The target is a bacterial 4a-hydroxytetrahydrobiopterin dehydratase, or possibly one domain of it: MVMTKEEIEKELSQIKNWYYDGKHIVRDIETKNFKETMIIVNLIAGISEAHFHHPDVEFGYKRIKIKLMTHSENGITEKDIKLAKDLENFMGKILQR

The starting binder is a nanobody, numbered sequentially along its chain: QVQLVESGGGLVQAGASLRLSCAASGSLDNGLVSIMGWYRQAPGKQRELVAAILLTLGIINYADSVKGRFTISRDRAKNMVYLQMNSLKPEDTAVYYCNFWNASGSSLNNSWGQGTQVTVSS

Here is the predicted structure of the unmutated complex.
């Protein structure tokens, strides 16, 4: 079920570091080095494939941007929120090291 | 391709414990990122993460719904991953799948076990 802006913002207030840009829920990440970038990018790939729900991911030398939506519903659904939560919990532990 | 075999599922009453085992055939410790974990799927619901280990860094993650009740662990010598499930609730009823993900250069491993049923009656 597609979420309203209010529902999205409520969920994102619980996740931290994610924002809604009107189309996607988005996470911007700055990493310490390219190795950390590639570890996180590959973590995103593995967790997303296990969910069978996939973000658009942009990355460079020390930056990653994760963008989630449910294309088949043309909106944000619980699938986006669940994947964002799993990703954030994992990535937070890597980034705090 | 790593092959995974789960065991340890069953029918139990609420409050009981179960230990799931996942036996792996093949190396789990190669490449930049290797993830080993447990997922579950209840009828009519999306498959969800229960617990996972990023083998590369030894970092463990749990779903909020199982924190404090479930523990994932690894026996490197036996090439096993376990899920100790305590204080089981009817909401934990699902098929539990073991998963191994590894990406190393041009190689990709995304292995799933056949699943083991866990049923928790109230």
């Amino acid at each position: 079920m597609v979420m309203t802006k209010e529902e999205i913002e409520k969920e994102l207030s619980q996740i931290k570091n994610w924002y809604y840009d009107g189309k996607h829920i988005v996470r911007d990440i700055e990493t310490k080095n390219f190795k950390e970038t590639m570890i996180i990018v590959n973590l995103i790939a593995g967790i997303s494939e296990a969910h069978f729900h996939h973000p658009d991911v942009e990355f460079g030398y020390k930056r990653i941007k994760i963008k989630l939506m449910t294309h088949s519903e043309n909106g944000i659904t619980e699938k986006d929120i669940k994947l964002a939560k799993d990703l954030e919990n994992f990535m937070g532990k890597i980034l705090q090291r | 391709q790593v092959q995974l075999v789960e065991s340890g599922g069953g029918l139990v009453q609420a409050g009981a414990s179960l230990r799931l085992s996942c036996a792996a055939s093949g190396s789990l410790d190669n490449g930049l990122v290797s993830i080993m974990g447990w997922y579950r799927q209840a009828p009519g619901k999306q498959r969800e993460l229960v617990a996972a280990i990023l083998l590369t860094l030894g970092i463990i993650n749990y779903a909020d719904s199982v924190k404090g009740r479930f523990t994932i662990s690894r026996d490197r010598a036996k090439n096993m991953v376990y899920l100790q499930m305590n204080s089981l609730k009817p909401e934990d009823t699902a098929v539990y799948y073991c998963n191994f993900w590894n990406a190393s250069g041009s190689s990709l491993n995304n292995s799933w076990g056949q699943g083991t049923q866990v049923t928790v009656s109230s």

Every structure and binding outcome here is computed rather than measured.

Can the G58N/W101F/S106G mutant out-bind the starting design? Yes, it is predicted to. In CDR3, the smaller F101 covers the target's A45 and G46 just as tryptophan did, and nearby A103 now reaches target N42, although I60 loses a backbone hydrogen bond to target K93. Positions 58 and 106 make no lasting contact before or after. No single replacement can take the credit, and all three go into the working design.

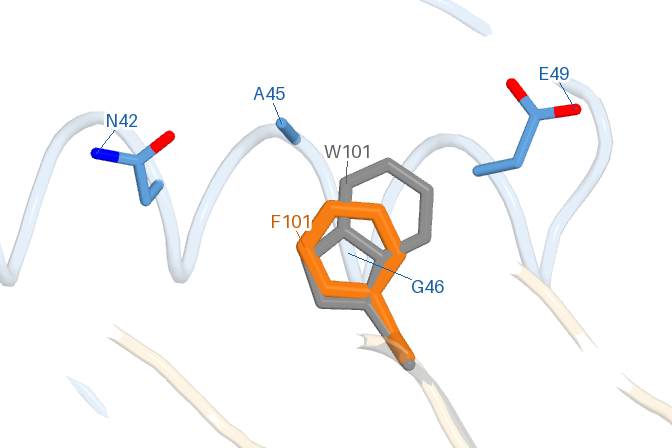
W101F beside target N42, A45, G46 and E49, with the old side chain gray, the new one orange and the target's residues blue. Each close-up shows one of several predicted models, with close polar atoms joined by dashes; the description keeps to bonds found in a majority of the models.

How would N30G/S34N/I35L/L108F change the interaction with the target? It likely wouldn't change it. In CDR1, leucine at 35 keeps isoleucine's contact with target L43 and adds G46 and F90, while F108 in CDR3 finds target E49. Positions 30 and 34 stay out of the interface. The extra contacts bring no net gain, so the working design stands.

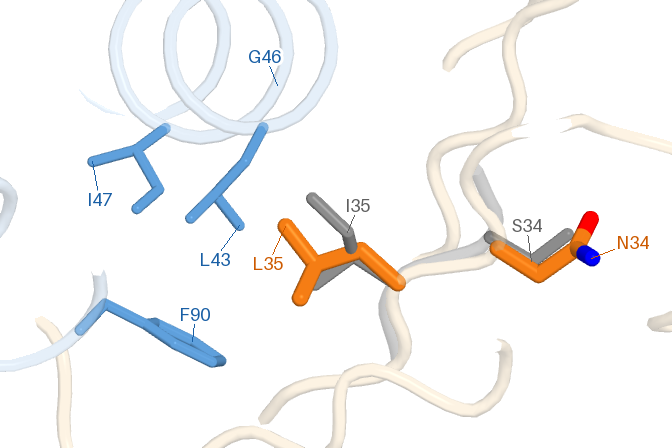
I35L and S34N with target L43, G46, I47 and F90.

Does N110H improve the binder's affinity? No, predicted affinity is steady. The CDR3 asparagine only grazes the target's E49, whereas the histidine ring rests against it. That closer fit seems to be worth little by itself, and the replacement is set aside.

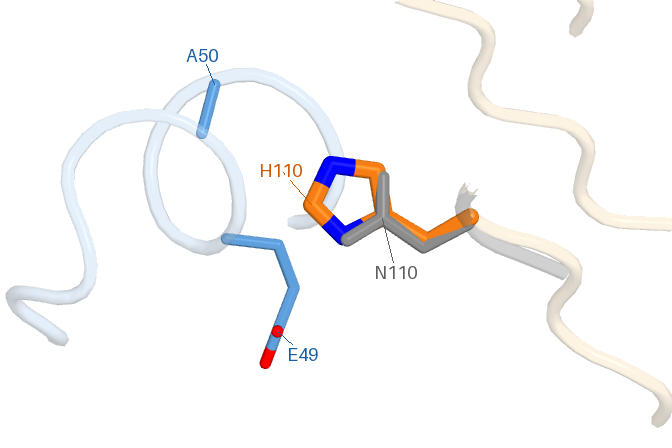
N110H with target E49 and A50.

After I35Y/L57F/I59Q/N61T, how well does the nanobody bind? Probably far less well than before. In CDR2, I59 lay across the target's F90, K93, I94 and R97, but glutamine keeps only K93, and F57 also lets go of R97. Y35 and T61 form hydrogen bonds to the backbone of target G46 and N89, respectively. These may be poor compensation for pulling a hydrophobic side chain off F90 and I94.

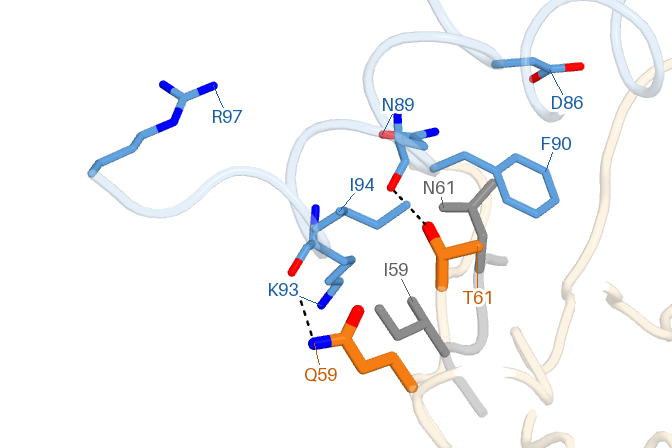
I59Q and N61T with target D86, N89, F90, K93, I94 and R97.

Can I35K/I60M/F101Y out-bind the working design? No, it is predicted to fall far short, and no reliable bound arrangement emerges. Previously, I35 touched target L43, I60 brushed K93 and F101 covered A45 and G46. A lysine charge beside nonpolar L43 is a plausible culprit, though the tyrosine hydroxyl or the methionine could contribute.

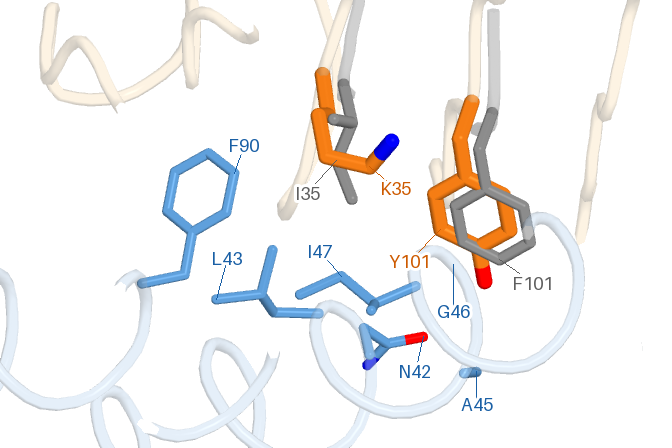
F101Y and I35K with target N42, L43, A45, G46, I47 and F90.

How would M36V change the interaction? It would probably leave it much as it is. Neither methionine nor valine at this CDR1 position has a lasting contact with the target. The binder's L32 slips off target M38 at no apparent cost, and the working design is unchanged.

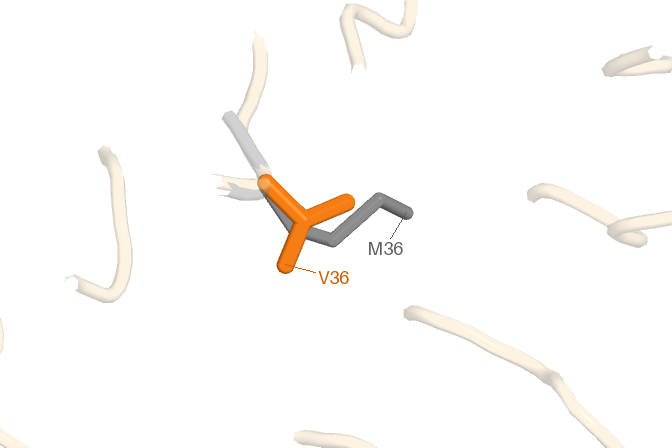
M36V, with no target residue close enough to be drawn.

Does L32I/L57P/I59V improve affinity? No, predicted affinity drops sharply. The branched isoleucine at 32 loses leucine's hold on target M38 and I39. Proline at 57 keeps target I39 but gives up I94 and R97, and the shorter V59 no longer reaches F90. All three remain nonpolar, which suggests that these sites need reach and shape as well as hydrophobicity.

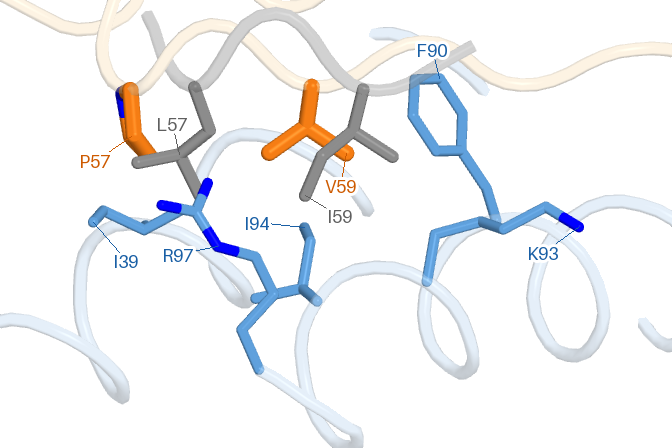
I59V and L57P with target I39, F90, K93, I94 and R97.

After L32P/I53V/L54W/N61R, how well does the nanobody bind? Probably much less well, and its position on the target becomes uncertain. In the working design, L32 meets target M38 and I39, while I53, L54 and N61 gather around target F90, with I53 only brushing it. Tryptophan and arginine could crowd that area, and proline could distort CDR1, but there is no dependable structure to decide among them.

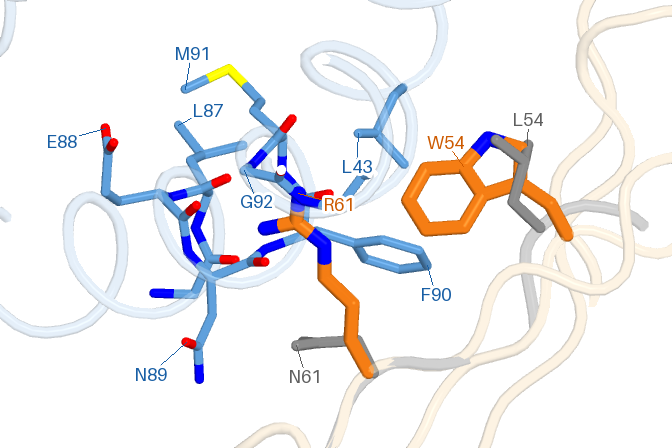
L54W and N61R, laid onto the earlier design's pose, with target residues including L43, D86, N89, F90 and K93.

Can M36V/L55I/L108M/N110H out-bind the working design? Yes, the prediction says it can. H110 settles against target E49, and M108 lightly touches A45, while positions 36 and 55 make no lasting contact. Elsewhere, I35 gains target I47 and I60 recovers its backbone hydrogen bond to K93. Since M36V and N110H each tied alone, the gain may come from the other replacements or from the combination. All four are carried forward.

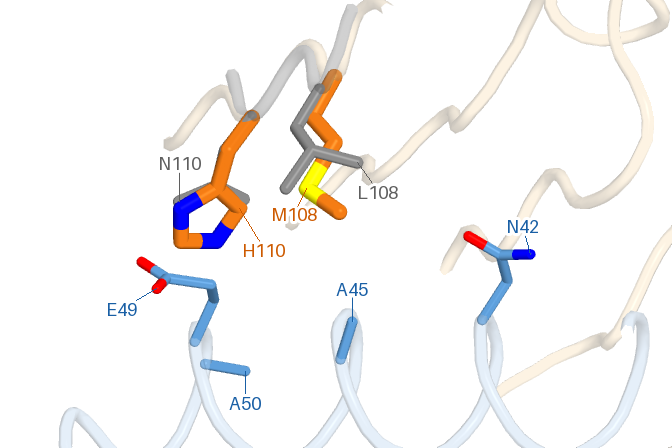
N110H and L108M with target N42, A45, E49 and A50.

How would N30G change the interaction? It is predicted to strengthen it. This CDR1 position has no stable contact as asparagine or glycine, though the binder's N61 gains a hydrogen bond to the backbone of target N89. Glycine may let the loop settle more comfortably, but the contacts offer no direct explanation, and the same replacement was part of an earlier tie. N30G joins the working design.

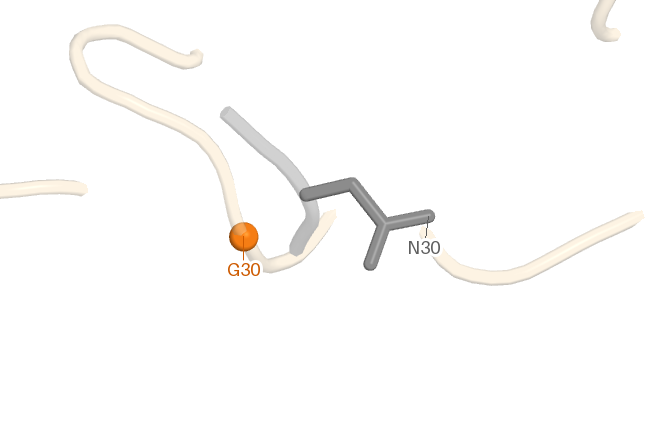
N30G, with no target residue near enough to be shown.

Does T56K/N61D/F101L improve affinity? No, computed affinity falls steeply. Aspartate at 61 trades asparagine's hydrogen bonds to target N89 and K93 for a salt bridge with K93. Leucine at 101 keeps target G46 but loses A45, I35 comes off target L43, and position 56 stays out of contact. A flat ring may cover the small alanine and glycine better than leucine does, and the salt bridge does not rescue this mutant.

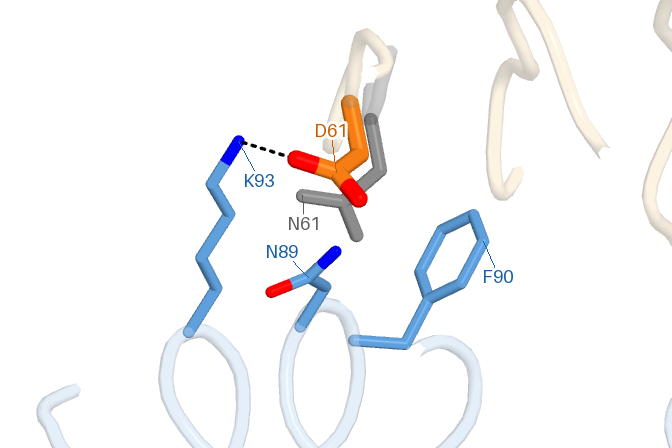
N61D with target N89, F90 and K93.

After I35L/M108F/H110G, how well does the nanobody bind? Probably less well than before. L35 keeps target L43 but swaps I47 for F90. Glycine at 110 abandons target E49, which F108 picks up instead. In CDR2, I59 loses target F90 and the hydrogen bonds rearrange. The changes at 35 and 110 are both reasonable suspects.

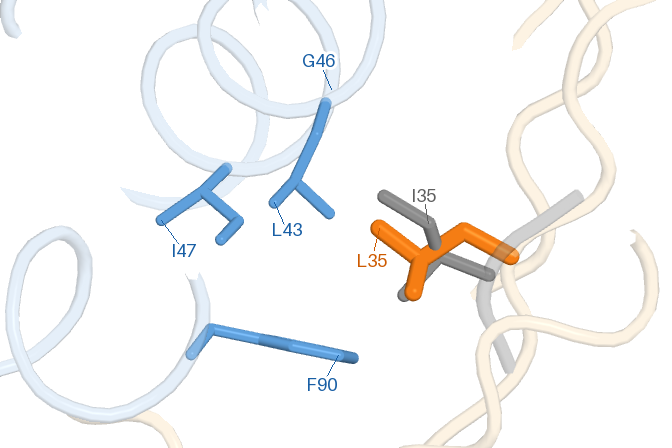
I35L with target L43, G46, I47 and F90.

Can I35T/A52V/N61A/H110Y out-bind the working design? No, it is expected to fall well short. The smaller, polar T35 loses target I47 and hardly reaches L43. V52 still meets target F90, and A61 keeps N89 and F90 but loses K93 and asparagine's hydrogen bonds. Y110 adds target G46 and a hydrogen bond to the backbone of A45, although F101 loses A45. Thinner hydrophobic cover at 35 may account for part of the drop.

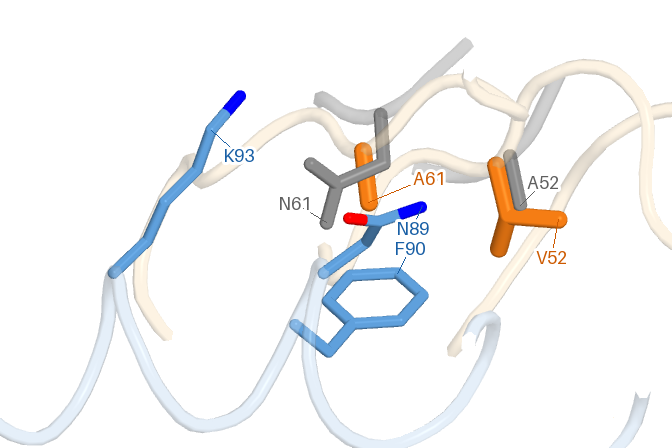
N61A and A52V with target N89, F90 and K93.

How would N61I change the interaction? It likely would make little difference. Isoleucine still lies against target N89 and F90, but gives up K93 and asparagine's hydrogen bonds, while the binder's Y62 gains a backbone hydrogen bond to N89. Asparagine's polar contacts therefore look replaceable, which cautions against blaming their loss for the earlier drops. The working design keeps N61.

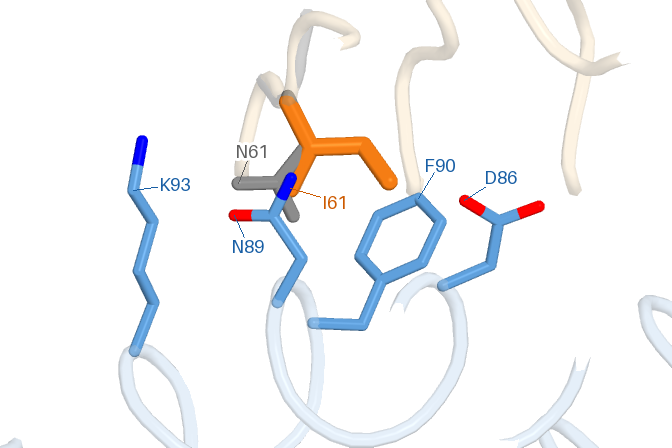
N61I with target D86, N89, F90 and K93.

Does L54I/N102S/A103V/M108L improve affinity? No, it is predicted to drop a long way. Isoleucine at 54 keeps target F90 but shifts from I94 to L43, and contacts from I35 to target I47, L57 to R97 and I59 to F90 disappear. In CDR3, V103 retains target N42, L108 loses a faint touch on A45, and position 102 remains out of contact. Branching closer to the backbone at 54 may unsettle the surrounding hydrophobic cluster.

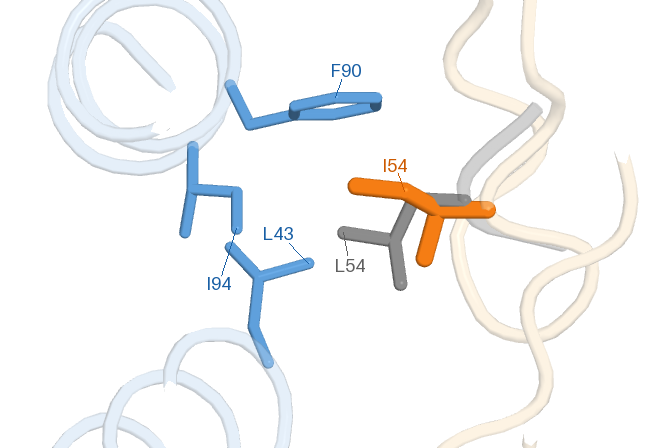
L54I with target L43, F90 and I94.

After I59W/I60D/F101H, how well does the nanobody bind? Probably far less well, with no trustworthy model of the complex. I59 had fitted against target F90, K93 and I94, I60 had bonded to K93 through its backbone, and F101 had covered A45 and G46. Added bulk at 59, a charge at 60 or a more polar ring at 101 could each disturb that fit.

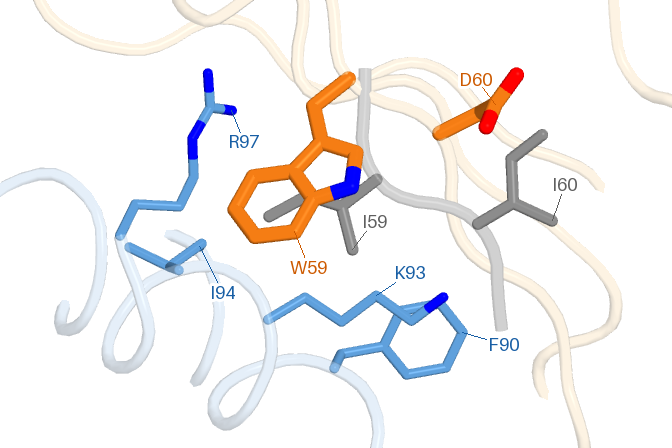
I59W and I60D with target F90, K93, I94 and R97.

Can V33S/L57Q/N61G/N99G out-bind the working design? No, it is predicted to bind far more weakly, and again no clear binding mode emerges. Polar side chains replace V33, which met target I39 and N42, and L57, which met I94 and R97. Glycines remove N61's side chain from target N89, F90 and K93, and N99's slight contact with A50. So much lost contact surface could well explain the result.

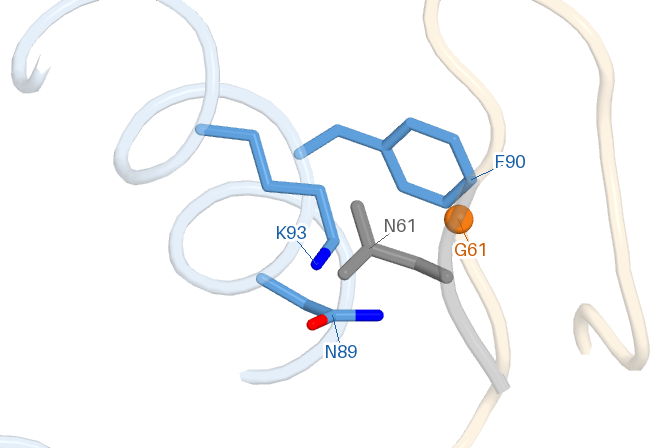
N61G with target N89, F90 and K93.

How would I35L/N102S/H110N change the interaction? It is expected to weaken it. L35 again exchanges target I47 for F90, N110 only skims E49, and position 102 still touches nothing steadily. N61 also loosens its hold on target N89 and K93. This echoes the other decline that paired I35L with loss of H110, but each change has also featured in a tie, with leucine at 35 or asparagine at 110, so their effects may depend on context.

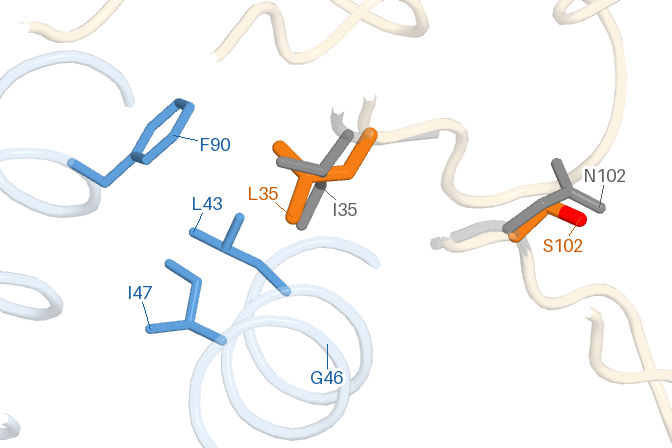
I35L and N102S with target L43, G46, I47 and F90.

Does L54W improve affinity? No, predicted affinity drops sharply. Tryptophan keeps leucine's contacts with target F90 and I94 and adds I39 and L43. Around it, however, I35 loses target L43, L57 loses R97 and I59 loses F90. This replacement acts alone, and the likeliest reading is that the large ring wins its own contacts by displacing well-fitted neighbors.

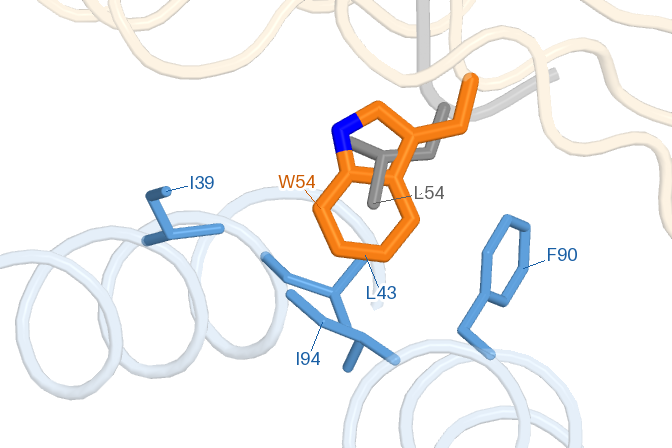
L54W with target I39, L43, F90 and I94.

The best design overall carries N30G/M36V/L55I/G58N/W101F/S106G/L108M/N110H. It has a confidently modelled interface and is predicted to bind far better than the starting nanobody: QVQLVESGGGLVQAGASLRLSCAASGSLDGGLVSIVGWYRQAPGKQRELVAAILITLNIINYADSVKGRFTISRDRAKNMVYLQMNSLKPEDTAVYYCNFFNASGGSMNHSWGQGTQVTVSS

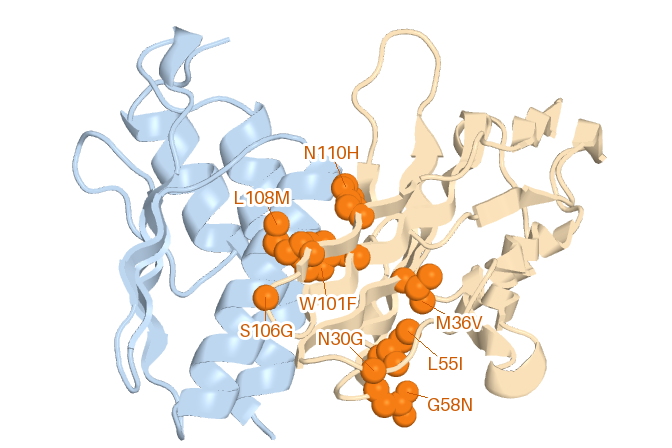
The whole final complex, with the target pale blue, the binder pale orange and side chains that differ from the start as orange spheres.

Against this largely helical site, the predictions favor a close-fitting set of medium-sized hydrophobic side chains. The binder's L54, L57 and I59, helped by A52, cover the patch around target F90 and I94. In CDR1, L32 and V33 cover target M38, I39 and N42, while I35 meets L43 and I47. In CDR3, they favor phenylalanine over target A45 and G46, with A103 beside N42 and H110 against E49, though these CDR3 preferences rest on combined replacements. Framework residues Y39 and W112 flank target A50, and L49 meets D86.

Binder position 61 accepts either asparagine or isoleucine against target N89 and F90, and glycine is favored at 30 despite making no direct contact. The predictions argue most clearly against tryptophan at 54. With less certainty, they also discourage polar or charged residues at 33, 35, 57 and 59, proline at 32 or 57, and a shorter or much bulkier side chain at 59. An added contact, hydrogen bond or salt bridge is unlikely to pay if it comes at the expense of the existing hydrophobic fit.